Designing a minibinder against a Weizmannia acidilactici methyltransferase

The starting design is a 64-residue minibinder modelled against a Weizmannia acidilactici methyltransferase, or possibly one domain of it.

Target: MGWTTDLPKTLANIFGYLKPVGTFIFSWEHPFYSRIAYNGKQFIMKESYHDEEPLQKESWHGVPIVMHQRKISTFVNELIRHGFIIENMVEEFFGETDTNSNPNEWYVSQKAALVPPTIIFKASKPQ

Starting design: GYHVRLYGEDMIPDIPFPPHLTKEEILIMFRHDYRILKRKFGIKVKLVEAAKELLEDVLKILEE

Computed backbone of the complex, before any changes:
């Protein structure tokens, strides 16, 4: 399953697929990480966290895509609305100690030490 | 889109990737998440599906 632009439909389909007490885990780019950029002095929020408007992006294959920017509460509330039990939520960082990375790259240890690159949800379907 | 889907016991880890990332960045994100899945959840997984361009490298990471 790849990138999704319709979170409610995706979650509804997963809920229908799972057996009772079945579990589902997914990872997404952390909503803070995606909105933080280096301004030449420090890492700052480059975009409002309240802004969830879809963005059009170009992939490394050169194909236009639509990228949804979501808040953590959007993920949590959509899981709840679709009947999932949220078992766990994980915000951890890679743990690398390299400090000499280009701060404009997507993954850089200085940025990851401030905000996790991903957020992981573990959710289950009730009995 | 680009993704890796794993299957373990009665759970489905689905790891979608931000579509603007390079192959190298996607593999960094995948390795990061896989280490978390193993450490936090003790997941023993089988690869179900991976984007064609990622398959060989994903398999190498899973052997780590």
């Amino acid at each position: 399953m790849g990138w999704t632009t319709d979170l409610p439909k995706t979650l509804a389909n997963i809920f229908g697929y799972l057996k009772p007490v079945g579990t589902f885990i997914f990872s997404w780019e952390h909503p803070f990480y995606s909105r933080i950029a280096y301004n030449g002095k420090q890492f700052i929020m480059k975009e409002s966290y309240h802004d969830e408007e879809p963005l059009q992006k170009e992939s490394w294959h050169g194909v236009p895509i639509v990228m949804h920017q979501r808040k953590i509460s959007t993920f949590v509330n959509e899981l709840i609305r679709h009947g999932f039990i949220i078992e766990n939520m994980v915000e951890e960082f890679f743990g690398e100690t390299d400090t000499n990375s280009n701060p404009n790259e997507w993954y850089v240890s200085q940025k990851a030490a401030l905000v996790p690159p991903t957020i992981i949800f573990k959710a289950s379907k009730p009995q | 889109g680009y993704h890796v889907r794993l299957y373990g016991e009665d759970m489905i880890p689905d790891i979608p990737f931000p579509p603007h990332l390079t192959k190298e960045e996607i593999l960094i994100m995948f390795r990061h998440d896989y280490r978390i899945l193993k450490r936090k959840f003790g997941i023993k997984v089988k690869l179900v599906e991976a984007a064609k361009e990622l398959l060989e490298d994903v398999l190498k990471i899973l052997e780590e």

The binder's second strand pairs with a target strand through backbone hydrogen bonds to target T23 and I25. Its first helix lies across the target's sheet and neighboring loops, presenting M29, H32, D33, I36 and F41. All structures and outcomes here come from computation, not from measurements of binding. Each mutant is made from and compared with the working design, the best so far. Mutations always refer to the binder.

What happens with R5D, T22V and M29L?

Prediction: The mutant is predicted to diminish binding and has no reliable pose. Binder R5 and T22 make little contact, whereas M29 rests against target W28, W106 and T118. Branched leucine may fit there less well, but no mutation is isolated.

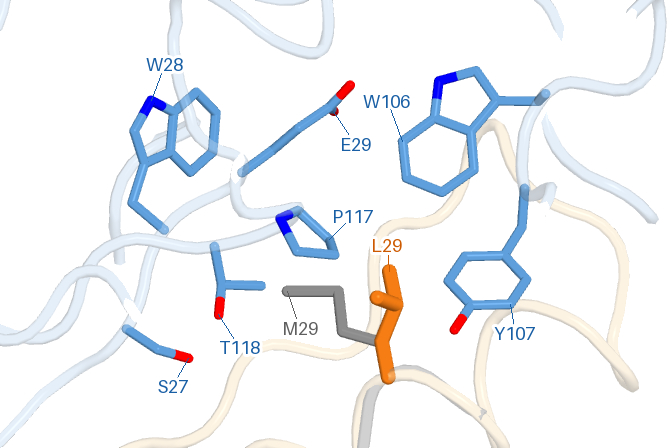
M29L near target W28, W106 and T118, with the old side chain gray, the new one orange and target residues blue. Dashes in these pictures mark polar contacts in a single prediction; only those that persist from model to model count as bonds in the text.

What does P16D do in the second strand?

Prediction: It is computed to be favorable and becomes the working design. Proline touches target W3 and W28. Aspartate keeps the W3 contact, hydrogen-bonds to the backbone of target M1 and pairs its own backbone with target S27. Proline lacks an amide hydrogen, so replacing it plausibly lets the strand pairing extend.

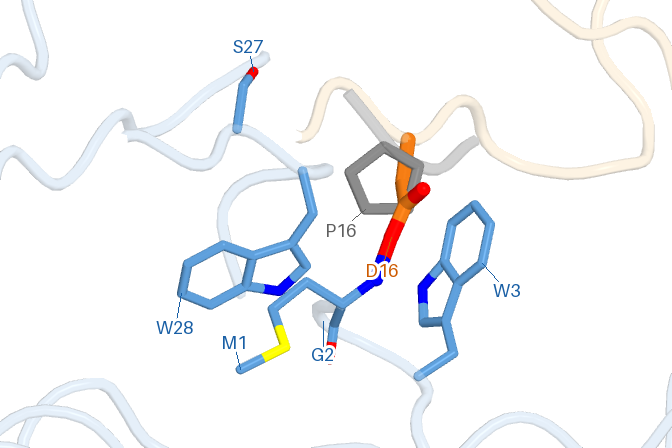
P16D with target M1, W3, S27 and W28.

How do D14S, I15N and E53W fare together?

Prediction: They are predicted to diminish binding sharply. Binder D14 pairs with the backbone of target I25 and S27, but none of the new residues holds a steady contact. The pose shifts and binder D10 loses its pairing with target T23, suggesting a disrupted strand junction.

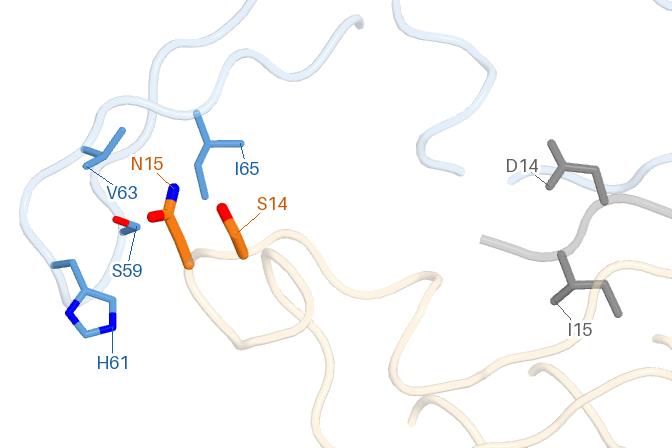
D14S and I15N near target S59, H61, V63 and I65, with the old binder laid onto the new pose.

What about P13F alone?

Prediction: This mutation is computed to be strongly unfavorable. Phenylalanine packs against target I25, which proline only grazes, while binder D14 loses contact with target F26. These small changes do not explain so large a setback.

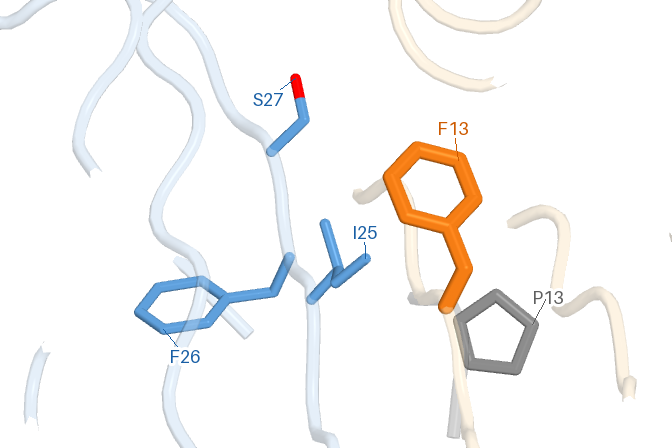
P13F beside target I25, F26 and S27.

What is the effect of M29R in the first helix?

Prediction: A large drop in binding is predicted. Methionine lies against target W106 and T118. Arginine adds a salt bridge to target E29 and hydrogen bonds to target T118 and the W28 backbone. These may not repay the cost of drawing a charged group out of water into an aromatic neighborhood.

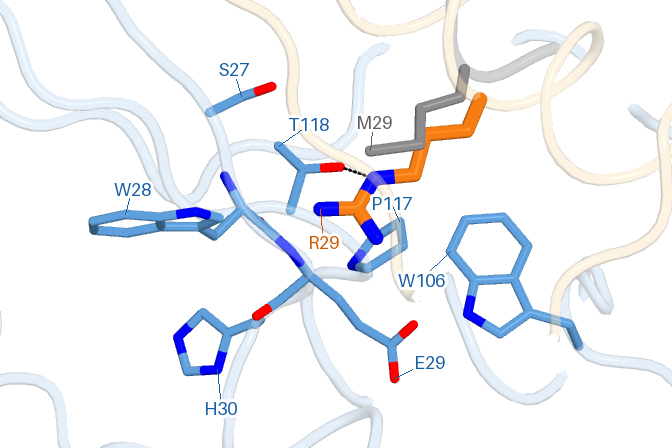
M29R among target W28, E29, W106 and T118.

What follows from D10N, D14H and D16P?

Prediction: The combination is computed to be highly unfavorable. Binder N10 lacks the aspartate's salt bridge to target K19. H14 keeps its strand pairing but loses the bond to target M1, and the restored proline gives up both that partner and its backbone bond to target S27. Any of these could contribute.

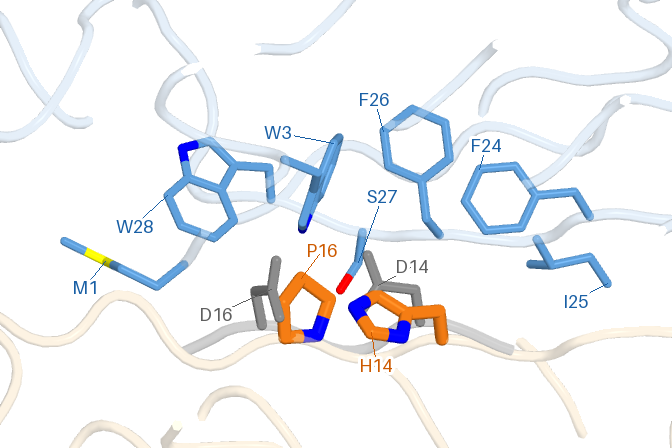
D14H and D16P with target M1, W3, I25 and S27.

How does the design respond to D14Q, D16A and P19S?

Prediction: Binding is predicted to diminish greatly. Binder Q14 pairs only with target I25, A16 merely touches target W3, and S19 loses the proline's packing on target W3, I65 and M67. Backbone bonds from binder D10 and I12 also go, so the strand appears to loosen.

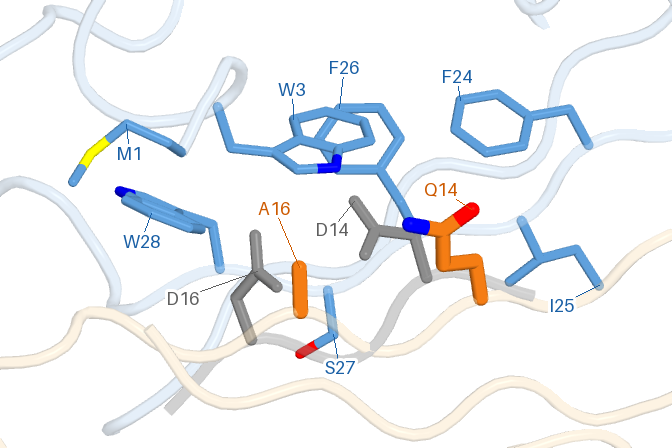
D14Q and D16A with target W3, I25 and S27.

What do I12L and I15E change?

Prediction: The pair is computed to be very unfavorable. Binder I12 nestles against target Y17, L18 and F24 and pairs with target T23 and I25, whereas leucine only packs on I25. Binder E15 gains a hydrogen bond to target S27. Isoleucine's shape may matter, although a buried charge at 15 could also be costly.

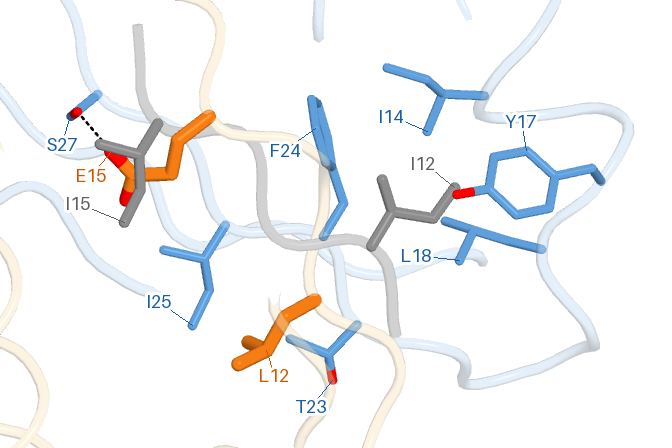
I12L and I15E with target Y17, L18, F24, I25 and S27.

What comes of I12V, P18Y and K40F?

Prediction: Together they are predicted to diminish binding severely. The pose shifts, and binder V12 has no lasting contact. Position 18 trades target W3, E29 and W106 for T4 and M67. Binder F40 spreads from target V90 onto E92 and F94, apparently too little to offset the displaced strand.

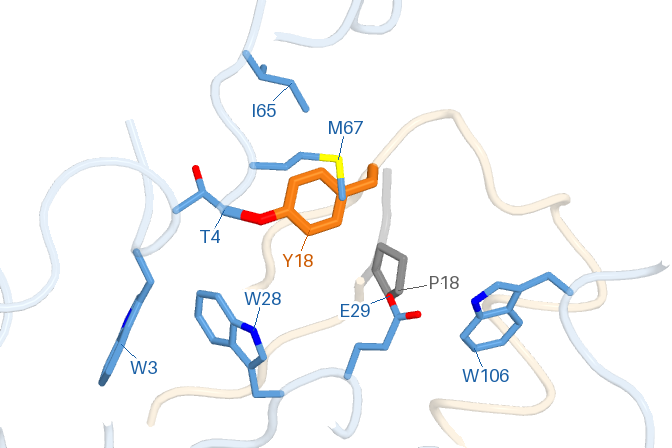
P18Y with target W3, T4, E29, M67 and W106.

And I12V with E53L?

Prediction: This is computed to be strongly unfavorable, and the pose is uncertain. Binder E53 has no steady target contact to lose, so suspicion falls on valine underfilling the space by target Y17, L18 and F24. An effect of L53 on the fold cannot be excluded.

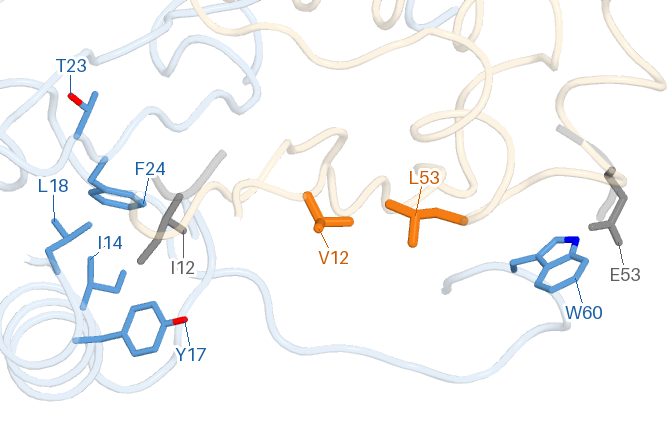
I12V and E53L with target Y17, L18, F24 and W60, the mutant laid onto the earlier design's pose.

Where do D16N, F17M and P19S lead?

Prediction: They are predicted to diminish binding. Binder N16 still pairs with target S27 but drops the bond to target M1. M17 loses the phenylalanine's faint contact with target W3, and S19 swaps proline's packing for a backbone bond to target W60. The contacts single out no cause.

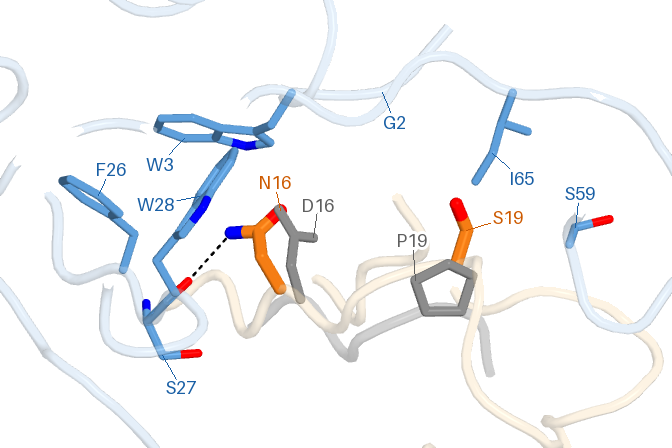
D16N and P19S with target W3, S27, W28 and I65.

What is the outcome of P13F, D16A and H20N?

Prediction: The trio is predicted to boost binding, and all three are carried forward. Binder F13 packs along target I25, F26 and S27. A16 touches target W3 and W28 while keeping the backbone bond to S27, so that bond does not need aspartate. Binder N20 leaves target W106. Since P13F alone is computed to be unfavorable, its effect seems to depend on its companions.

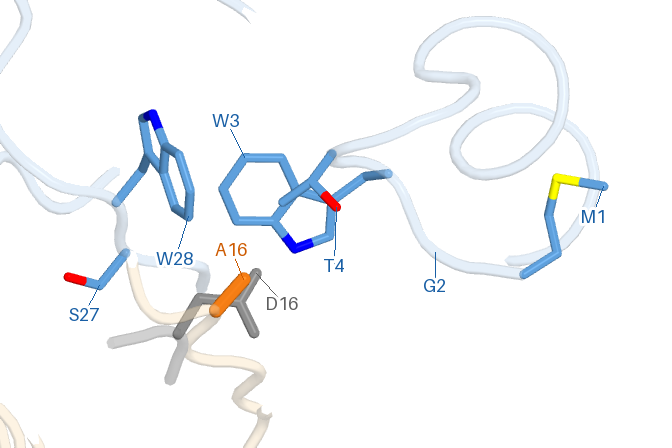
D16A with target W3, S27 and W28.

What happens on adding P19S and L37A?

Prediction: The pair is computed to be favorable and joins the working design. Binder S19 hydrogen-bonds to target E29, replacing proline's contact with target I65, while A37 gives up leucine's packing on target I25. The polar link may help, but P19S also appears in two unfavorable mutants, and neither mutation is tested alone.

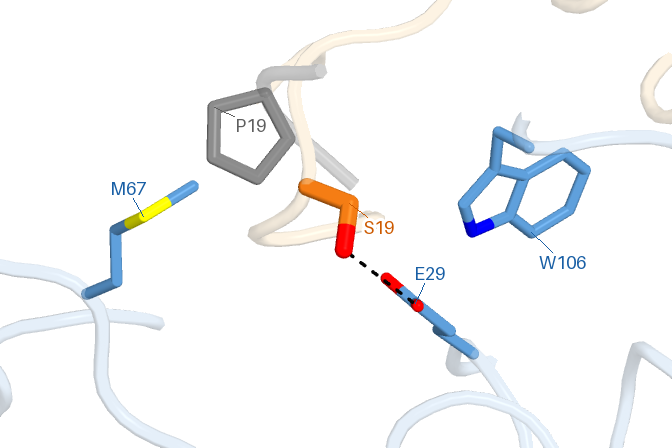
P19S with target E29, M67 and W106, the old binder laid onto the new pose.

How do I36T and F41A affect the first helix?

Prediction: They are predicted to diminish binding substantially, and the pose shifts. Binder T36 keeps target V90 and I120 but loses F94, while A41 keeps target I25 and K122 but loses N88. The smaller side chains probably cover this largely nonpolar face less well.

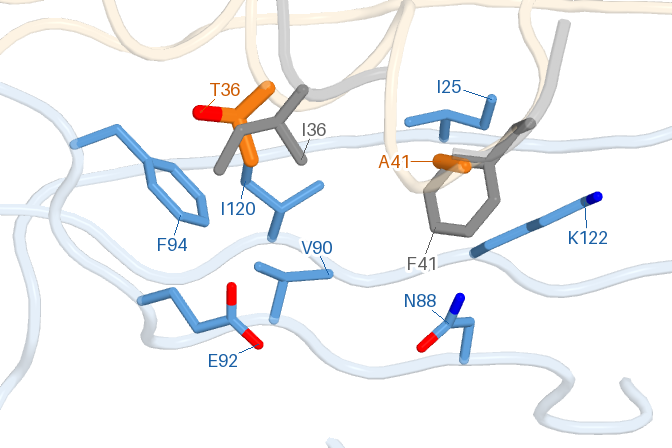
F41A and I36T with target I25, N88, V90, F94 and I120.

What does F41D do by itself?

Prediction: It is computed to be highly unfavorable. Aspartate forms a salt bridge with target K122 and still touches target I25, but loses N88. The ring's broad nonpolar surface seems worth more here than a charge pair.

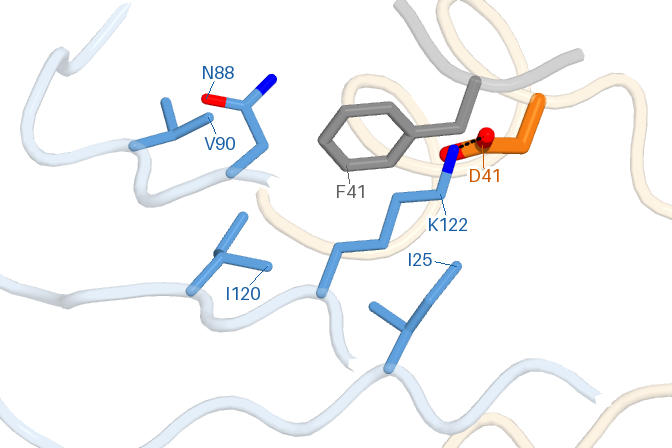
F41D with target I25, N88 and K122.

What about R5H in the first strand?

Prediction: The mutation is predicted to diminish binding. Arginine only brushes target W3 and I14, while histidine packs on target M1. The pose shifts and binder F17 leaves target W28, E29 and W106, so the cost may be indirect.

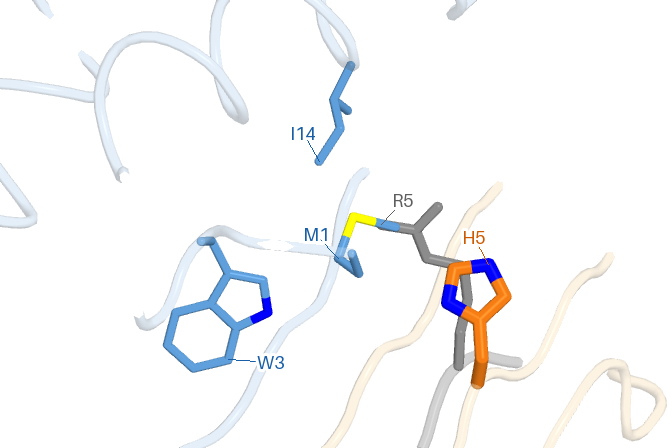
R5H with target M1, W3 and I14.

The best design overall carries P13F, P16A, P19S, H20N and L37A relative to the start. It is predicted to bind far better, with a confidently modelled interface.

Final design: GYHVRLYGEDMIFDIAFPSNLTKEEILIMFRHDYRIAKRKFGIKVKLVEAAKELLEDVLKILEE

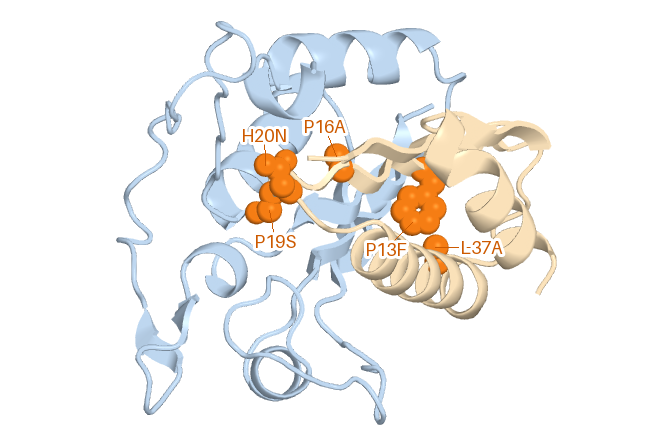
The final complex, with the target pale blue, the binder pale orange and side chains that differ from the start as orange spheres.

The predictions favor a binder strand paired with target T23, I25 and S27 through the backbones of positions 10, 12, 14 and 16. They favor isoleucine at 12, against target Y17 and F24, and aspartate at 14, although substitutions there are only tried in combinations. Position 16 appears to want a residue with an amide hydrogen, such as alanine or aspartate, rather than proline. Binder F13 and S19 are favored only in certain company.

On the helix, the predictions favor nonpolar bulk: M29 against target W106 and T118, I36 against target V90, F94 and I120, and F41 against target I25. Binder D33 supplies hydrogen bonds to target S27 and T118, and position 37 can be small. The changes to avoid are those that loosen the strand pairing, shrink binder I36 and F41 together, or put arginine at 29 or aspartate at 41, even when a salt bridge results.